Side-chain swaps in an antibody Fv modelled against a DUF4440 protein

The target was a DUF4440 domain-containing protein from Syntrophoarchaeum, and the sequence used may represent only one of its domains. The binding site was largely helical, bordered by loops and strands.

Target sequence: MGLSARETLERHAKAAIEGDMDTVLKDLTPEIAENIGPVAEALAKIKPTSFEIMEEVKEGDRYIFKYRYIGSEGDLKLKTTWELQGDQWKVVAAEPL

The binder was an antibody Fv with heavy (HC) and light (LC) chains, each numbered sequentially.

Starting design: VH: EVQLVQSGAEVKKPGESLRISCKGSGYSITTDFVEWVRQMPGKGLEWMGDIIPLTDVITYSPSFQGHVTISADKSISTAYLQWSSLKASDTAMYYCARKRYSREGFSIYWGQGTLVTVSS VL: DIVMTQTPLSLPVTPGEPASISCKSSQSLLSIWLGDDLLTWYLQKPGQSPQLLIYWASNRASGVPDRFSGSGSGTDFTLKISRVEAEDVGVYYCQNSNNLPYTFGQGTKLEIK

Here is the predicted structure of the unmutated complex.
């Protein structure tokens, strides 16, 4: 019925590339959103133009993605864990690679 | 107490190599930007480049591209600035600076500076 | 390279009086990812390393007295000191932190006259 975890990640990454940070924040749990500052600064620095999913793993009812933002001024690699909360996938863990 | 401690002053001759360091103490900061800034005697601040451990990306100002090497060793919280062949015009004070984002706001910590003198 | 232009370059001030420093960039400093203008102000006191005053155009750094304020957007920015104190002497720099290379302004030397 709703988006898959992978489709949600793709929408999330596209929003980040476009600077639609309201959409980006809505995909985060409050805990992750409170700690997004360093990642947001890295995005602002690299000025992303595309992204690439490097790995997708399902662990129980969670999805773990390794992916990177590719920008004119750099690259940012992330590992995020997604969990379905209600009818929306949310990032419940995030760390740099 | 968080501090950035730079290596000591250097007196070198043209053509010699040199690596200076910038070590964080107090806490390890593997996700922070580390920037290098040059200040020639009596002049303003010049951004040389940075390294972002989060992205493993090194960026240089075009004025310094190919003239210096920026690197880091995260295991000891240390960033480096290196010349393979110094010029007299490299005589300057070199600062490292480190950006830290926290819930309390944004902070930038500066090292004490490393004076490099290059003369024949 | 993005050009950062500060005015004035020299600013003699009587203690207790206000001071104002302009910084203009040749390009917009607005970050769509951070939703803010990435303009940073520093003070370098005589014989010292630079220290952060204002980040992202208008946010006062921790420990910085409230007599310091930053304003502006896009390409035009201002640092104000409501009442100058003797400890405020030094060189003030603006820095573009949005567009590579992250150039500094030329500096404004504030002196007590």
């Amino acid at each position: 019925m709703g988006l898959s975890a992978r489709e949600t990640l793709e929408r999330h990454a596209k929003a980040a590339i476009e600077g639609d940070m309201d959409t980006v924040l809505k995909d985060l749990t409050p805990e992750i959103a409170e700690n997004i500052g360093p990642v947001a600064e890295a995005l602002a620095k690299i000025k992303p133009t595309s992204f690439e999913i490097m790995e997708e793993v399902k662990e129980g009812d969670r999805y773990i993605f390794k992916y990177r933002y590719i920008g004119s001024e750099g690259d940012l690699k992330l590992k995020t864990t997604w969990e379905l909360q209600g009818d929306q996938w949310k990032v419940v863990a995030a760390e740099p690679l | 107490e968080v501090q950035l401690v730079q290596s000591g002053a250097e007196v070198k001759k043209p053509g010699e190599s040199l690596r200076i360091s910038c070590k964080g103490s107090g806490y390890s900061i593997t996700t922070d930007f580390v920037e290098w800034v040059r200040q020639m005697p009596g002049k303003g601040l010049e951004w040389m480049g940075d390294i972002i451990p989060l992205t493993d990306v090194i960026t240089y100002s075009p004025s310094f591209q190919g003239h210096v090497t920026i690197s880091a060793d995260k295991s000891i919280s240390t960033a480096y600035l290196q010349w393979s062949s110094l010029k007299a015009s490299d005589t300057a004070m070199y600062y490292c600076a480190r950006k830290r984002y926290s819930r309390e706001g944004f902070s930038i910590y500066w090292g004490q500076g490393t004076l490099v003198t290059v003369s024949s | 390279d993005i050009v950062m232009t500060q005015t004035p370059l020299s600013l003699p001030v009587t203690p207790g009086e206000p001071a104002s420093i302009s910084c203009k960039s040749s390009q917009s400093l607005l970050s769509i990812w951070l939703g803010d203008d990435l303009l940073t102000w520093y003070l370098q006191k005589p014989g010292q390393s630079p220290q952060l005053l204002i980040y992202w155009a208008s946010n006062r750094a921790s420990g910085v007295p409230d007599r310091f304020s930053g304003s502006g957007s896009g390409t035009d920015f201002t640092l104000k000191i409501s009442r100058v104190e003797a400890e405020d002497v030094g060189v003030y720099y603006c820095q573009n932190s949005n567009n590579l290379p992250y150039t500094f302004g030329q500096g404004t030397k504030l002196e007590i006259k």

All structures and binding effects were computed, not measured, and could be mistaken. Each variant was made from, and compared with, the best design up to that point, termed the parent sequence.

1. The variant combining HC Thr55Leu and LC Asn59Asp, set against the starting design, was predicted to be a stronger binder. In CDR-H2, Thr55 had made no steady contact, whereas Leu55 packed against target Leu76. LC position 59, in CDR-L2, had no steady contact before or after. HC Phe33 also gained target Pro38, and HC Ile52 gained target Ala42. Pairing two hydrophobic leucines plausibly helped, but neither swap was tested alone. Both were carried forward.

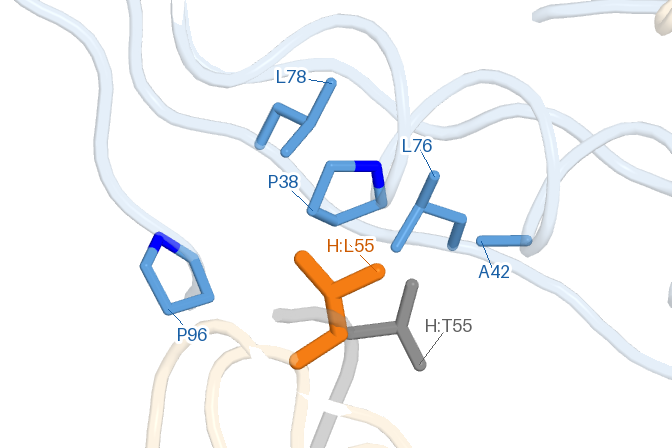
HC Thr55Leu near target Pro38, Ala42, Leu76, Leu78 and Pro96, with the old binder laid onto the new pose (old side chain gray, new orange, target residues blue). These views use one predicted model apiece and draw its polar contacts as dashes; the text counts only contacts that most of the models share.

2. Under HC Leu54Ile and LC Trp33Phe, the modelled interface became much weaker. In CDR-L1, Trp33 had hydrogen-bonded to the backbone of target Ala16 and packed against target Leu43, Ala44, Lys47 and Pro48. Phenylalanine, lacking the indole NH, made no such bond and lay against target Ala16, Met21, Ala40 and Leu43. In CDR-H2, position 54 exchanged a glancing contact with target Pro96 for packing on Pro38. Neighbouring CDR-L1 contacts were also lost, and the parent sequence was retained.

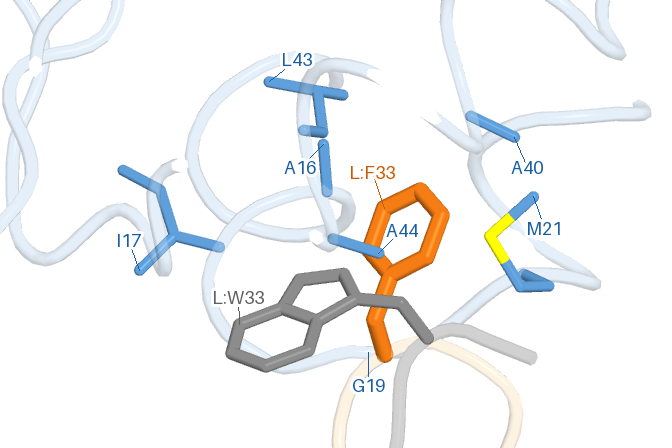
LC Trp33Phe among target Ala16, Ile17, Gly19, Met21, Ala40, Leu43 and Ala44.

3. My reading of LC Trp33Phe alone was a probable large loss in predicted affinity. The backbone hydrogen bond again disappeared, and the smaller ring rested on target Gly19, Met21 and Ala44. LC Leu34 lost its packing, and HC Lys99 lost its salt bridge to target Glu41. This swap therefore sufficed for a large decline, suggesting that the site needed the indole's breadth, its hydrogen-bond donor, or both.

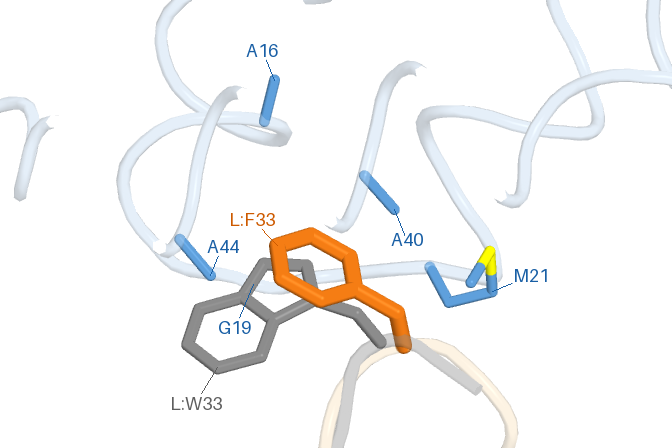
LC Trp33Phe near target Ala16, Gly19, Met21, Ala40 and Ala44, with the old binder laid onto the new pose.

4. Introducing HC Lys99Leu and LC Trp33Ser was predicted to lower binding sharply. Leucine removed the CDR-H3 charge that had paired with target Glu41, while serine removed the ring that had spanned target Leu43, Ala44, Lys47 and Pro48. The complex could not be modelled reliably, so neither new contacts nor each swap's share of the loss could be established.

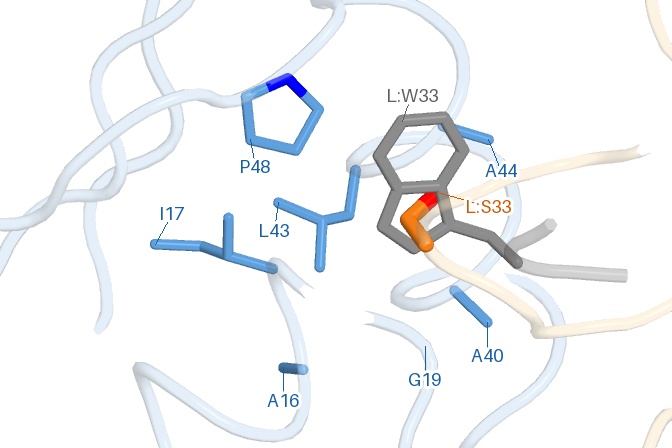
LC Trp33Ser with target Ala16, Ile17, Gly19, Ala40, Leu43, Ala44 and Pro48.

5. The HC Phe33Tyr variant was predicted to bind about as well as the parent sequence. In CDR-H1, Phe33 had packed on target Pro38 and Glu41; tyrosine, with its added hydroxyl, instead packed on and hydrogen-bonded to target Lys45. The salt bridge from HC Lys99 was lost, so gain and loss may have cancelled. The swap was not kept.

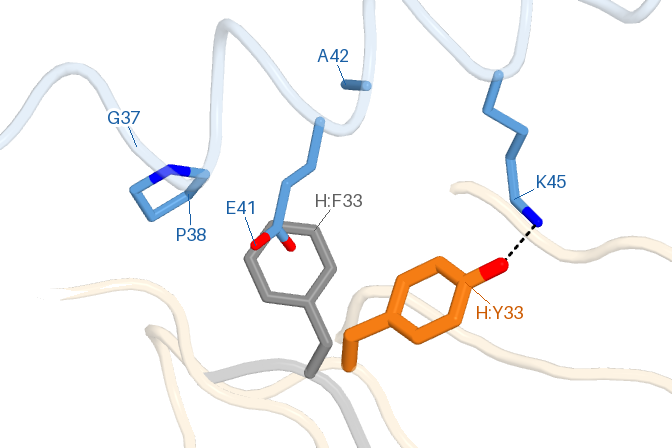
HC Phe33Tyr beside target Gly37, Pro38, Glu41, Ala42 and Lys45.

6. Under LC Ile32Val, the computed interface became far weaker. This CDR-L1 isoleucine had rested on target Gly19, which valine, one carbon shorter, only grazed. HC Phe33, HC Lys99 and LC Leu34 also lost contacts. Because glycine offers no side chain to meet a partner, the binder may have needed isoleucine's full reach to seat this loop.

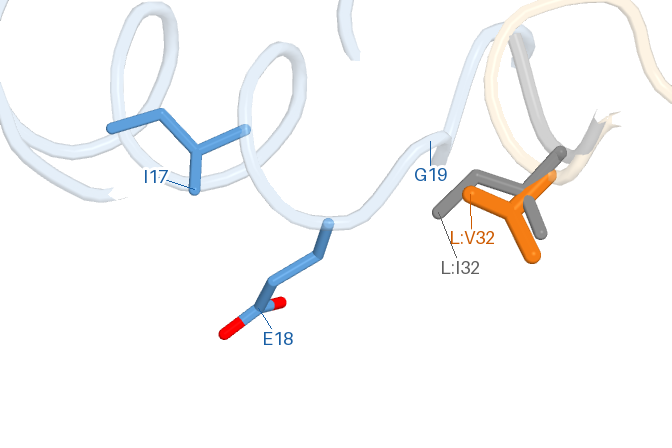
LC Ile32Val opposite target Ile17, Glu18 and Gly19.

7. HC Tyr101Trp probably brought a loss in predicted affinity. In CDR-H3, tyrosine had packed on target Gly37 and Glu41 and hydrogen-bonded to the latter. Tryptophan packed on target Ile36, Gly37 and Ala40 but gave up Glu41. That glutamate also lost its salt bridge and lay near the like-charged HC Asp50. The bulkier ring apparently did not compensate for leaving this acid poorly partnered.

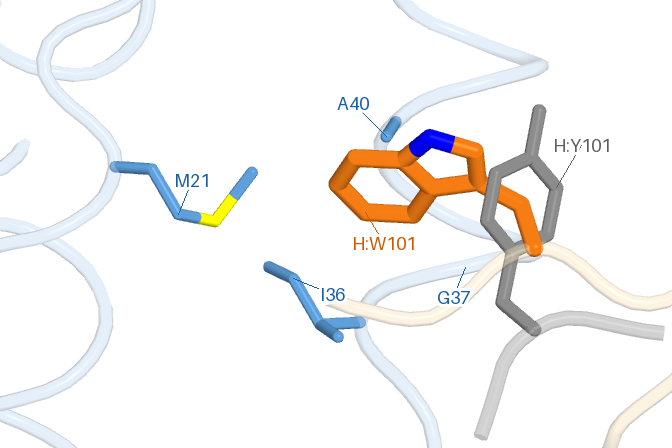
HC Tyr101Trp near target Met21, Ile36, Gly37 and Ala40, with the old binder laid onto the new pose.

8. Introducing LC Leu34Gln was expected to lower binding greatly. The CDR-L1 leucine had covered target Ala40 and Ala44, whereas glutamine found no stable contact. HC Phe33, Leu55 and Lys99 lost contacts as well. Alanine methyl groups offer an amide no hydrogen-bonding partner, which probably explained the preference for leucine.

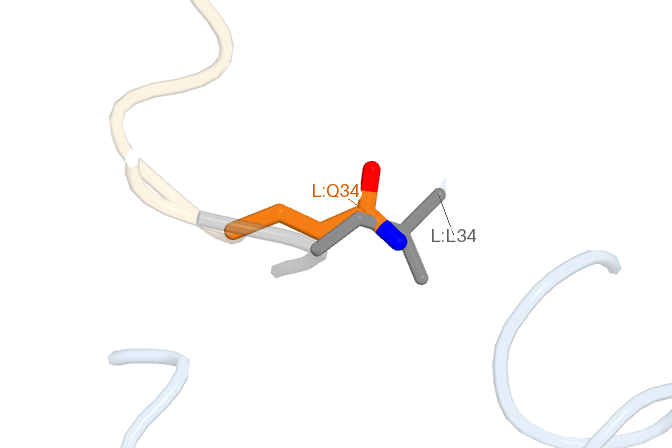
LC Leu34Gln, with the old binder laid onto the new pose and no target residue close enough to be drawn.

9. The LC Ile32Asn variant was predicted to be a much weaker binder than the parent sequence. Packing on target Gly19 gave way to a marginal contact with Glu18. The adjacent LC Trp33 lost target Lys47, and HC Lys99 again lost its salt bridge. Together with the valine result, this suggested that position 32 required a nonpolar side chain of sufficient length.

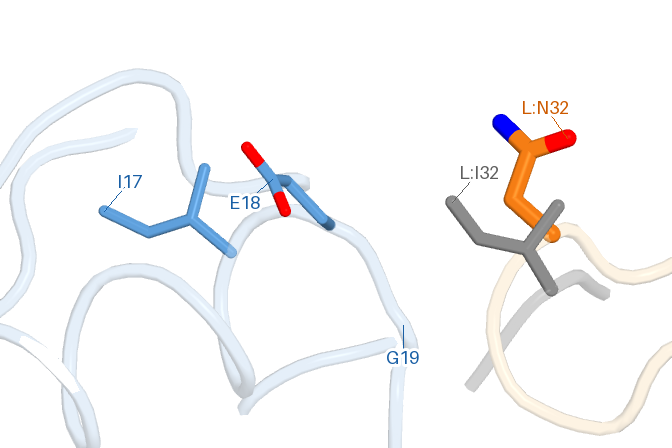
LC Ile32Asn opposite target Ile17, Glu18 and Gly19.

10. Under HC Lys99Arg and LC Leu100Phe, the modelled interface became far weaker. Lys99 had paired with target Glu41, and Leu100, in CDR-L3, had packed on target Glu73. No trustworthy pose emerged for the variant. Both swaps preserved chemical character while adding bulk, so crowding was conceivable, but neither could be singled out.

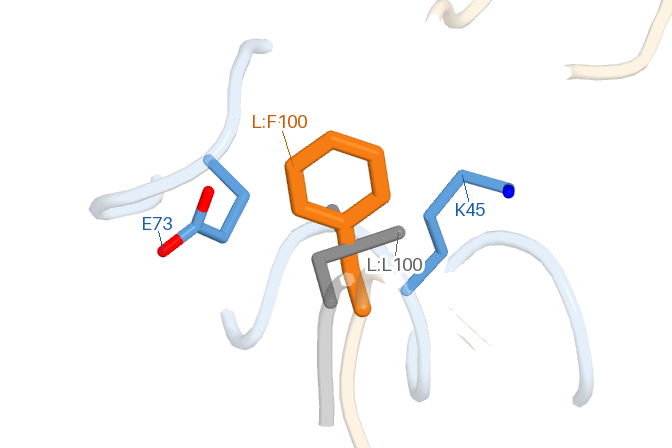
LC Leu100Phe near target Lys45 and Glu73, with the variant laid onto the earlier design's pose.

11. I read LC Asn98Tyr as a probable large loss in predicted affinity. This CDR-L3 asparagine had formed a backbone hydrogen bond with target Lys47, and the variant could not be placed with confidence. Since tyrosine retains the same backbone groups, its large ring may have disturbed the loop's shape or approach.

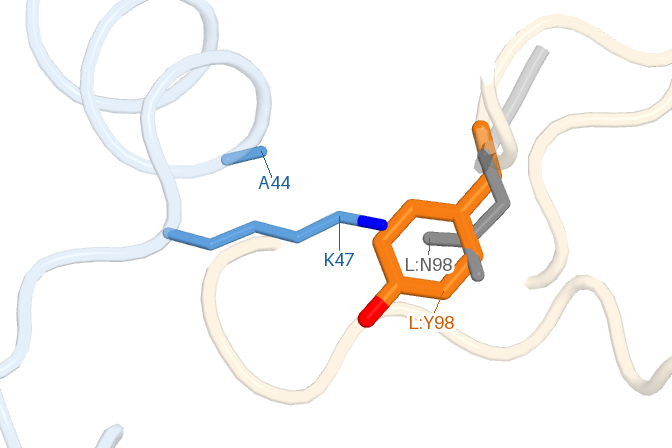
LC Asn98Tyr with target Ala44 and Lys47.

12. Introducing LC Leu30Tyr was predicted to raise binding. Neither residue at this CDR-L1 position contacted the target steadily. However, LC Asn98 gained a further hydrogen bond to target Lys47, and LC Leu100 packed on target Lys45. The tyrosine may have acted indirectly by supporting the light-chain loops. This variant became the parent sequence.

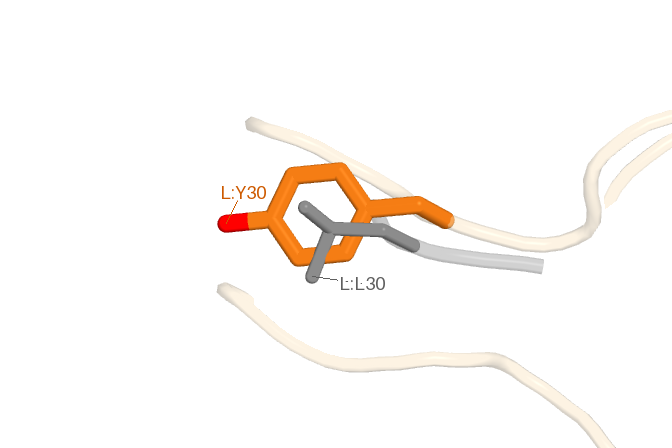
LC Leu30Tyr, with no target residue close enough to be drawn.

13. The HC Arg100His variant, compared with the parent sequence, was a stronger predicted binder. The swap placed a smaller, mostly neutral side chain in CDR-H3, but neither residue engaged the target consistently. The contacts did not explain the improvement. His100 was carried forward.

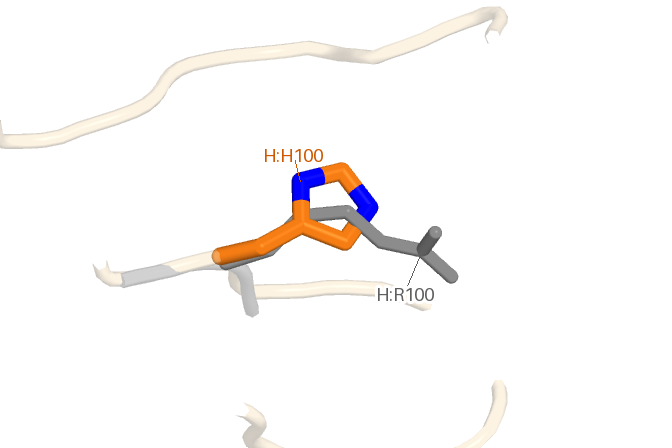
HC Arg100His, with no target residue near enough to be shown.

14. Under HC Phe33Ile, the computed interface became stronger. In the current parent sequence, Phe33 had packed on target Glu41 and Lys45; isoleucine packed on Pro38 and Glu41, while HC Val57 lost contact with target Lys45. As tyrosine had made little difference here, a compact branched side chain may have fitted this helical surface better than either ring. The swap was adopted.

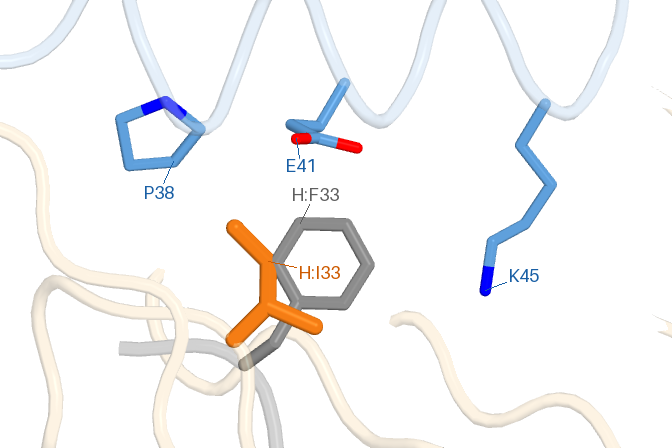
HC Phe33Ile against target Pro38, Glu41 and Lys45.

15. HC Asp56Leu probably made no real difference to predicted affinity. Both residues packed on target Pro96, suggesting that this CDR-H2 contact was indifferent to whether the side chain was acidic or hydrophobic. Asp56 was retained.

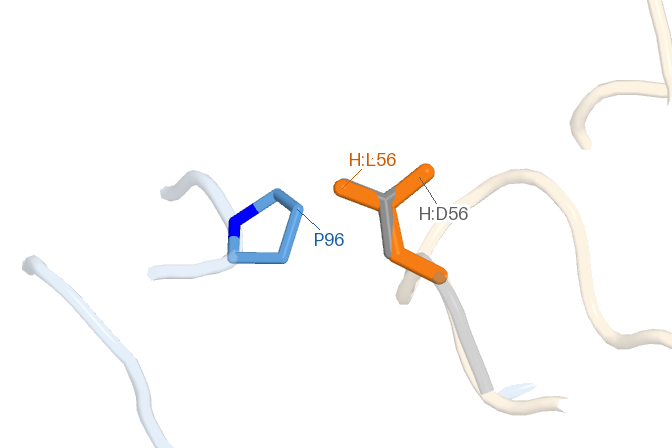
HC Asp56Leu beside target Pro96.

16. Introducing LC Ile32Ser and LC Trp33Phe was predicted to lower binding severely. Ile32 had packed on target Glu18 and Gly19, whereas serine held no steady contact. Phenylalanine retained packing on target Leu43, Ala44 and Pro48 and added Ile17 and Gly19, but lost Lys47 and the hydrogen bond to Ala16. Although their contributions could not be separated, the result agreed with the earlier single swaps at both positions.

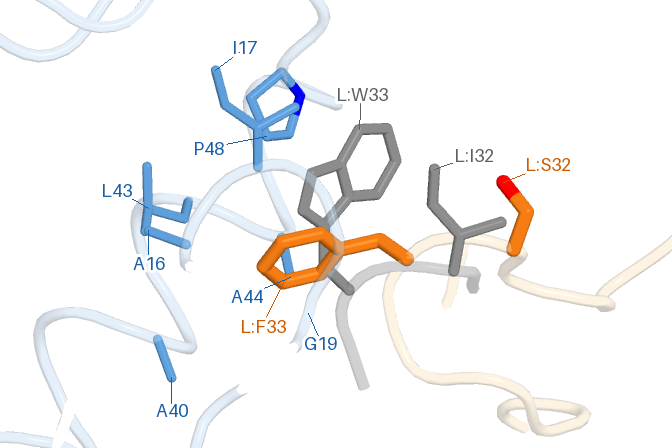
LC Ile32Ser and Trp33Phe near target Ala16, Ile17, Gly19, Ala40, Leu43, Ala44 and Pro48, with the old binder laid onto the new pose.

The best design overall was variant 14, carrying HC Phe33Ile, Thr55Leu and Arg100His with LC Leu30Tyr and Asn59Asp. Its interface was modelled confidently, and its predicted binding far exceeded that of the starting design.

Final design: VH: EVQLVQSGAEVKKPGESLRISCKGSGYSITTDIVEWVRQMPGKGLEWMGDIIPLLDVITYSPSFQGHVTISADKSISTAYLQWSSLKASDTAMYYCARKHYSREGFSIYWGQGTLVTVSS VL: DIVMTQTPLSLPVTPGEPASISCKSSQSLYSIWLGDDLLTWYLQKPGQSPQLLIYWASDRASGVPDRFSGSGSGTDFTLKISRVEAEDVGVYYCQNSNNLPYTFGQGTKLEIK

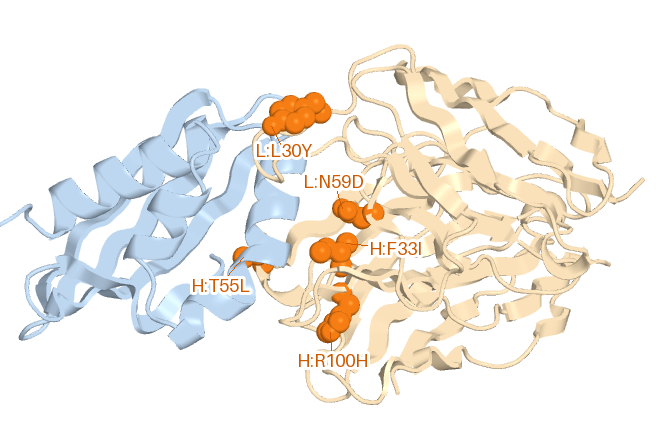
The final complex, with the target pale blue, the binder pale orange and side chains differing from the start as orange spheres.

On the light chain, the predictions favored Trp33, bonded to the backbone of target Ala16 and spread across target Leu43, Ala44, Lys47 and Pro48. They also favored flanking aliphatic residues, LC Ile32 against target Gly19 and LC Leu34 against target Ala40, together with a compact LC Asn98 bonded to target Lys47. Tyrosine was preferred at LC position 30 despite making no steady contact.

On the heavy chain, they favored Ile33 against target Pro38, Tyr101 bonded to target Glu41 and, for unexplained reasons, His100. HC Leu55 against target Leu76 was supported only as part of a paired swap. The final model also held salt bridges from HC Asp50, Lys99 and Arg103 to target Lys45, Glu41 and Glu34, respectively, though none was tested in isolation. The changes to avoid, according to the predictions, were smaller or more polar side chains at LC positions 32 to 34 and bulkier ones at LC position 98 or HC position 101.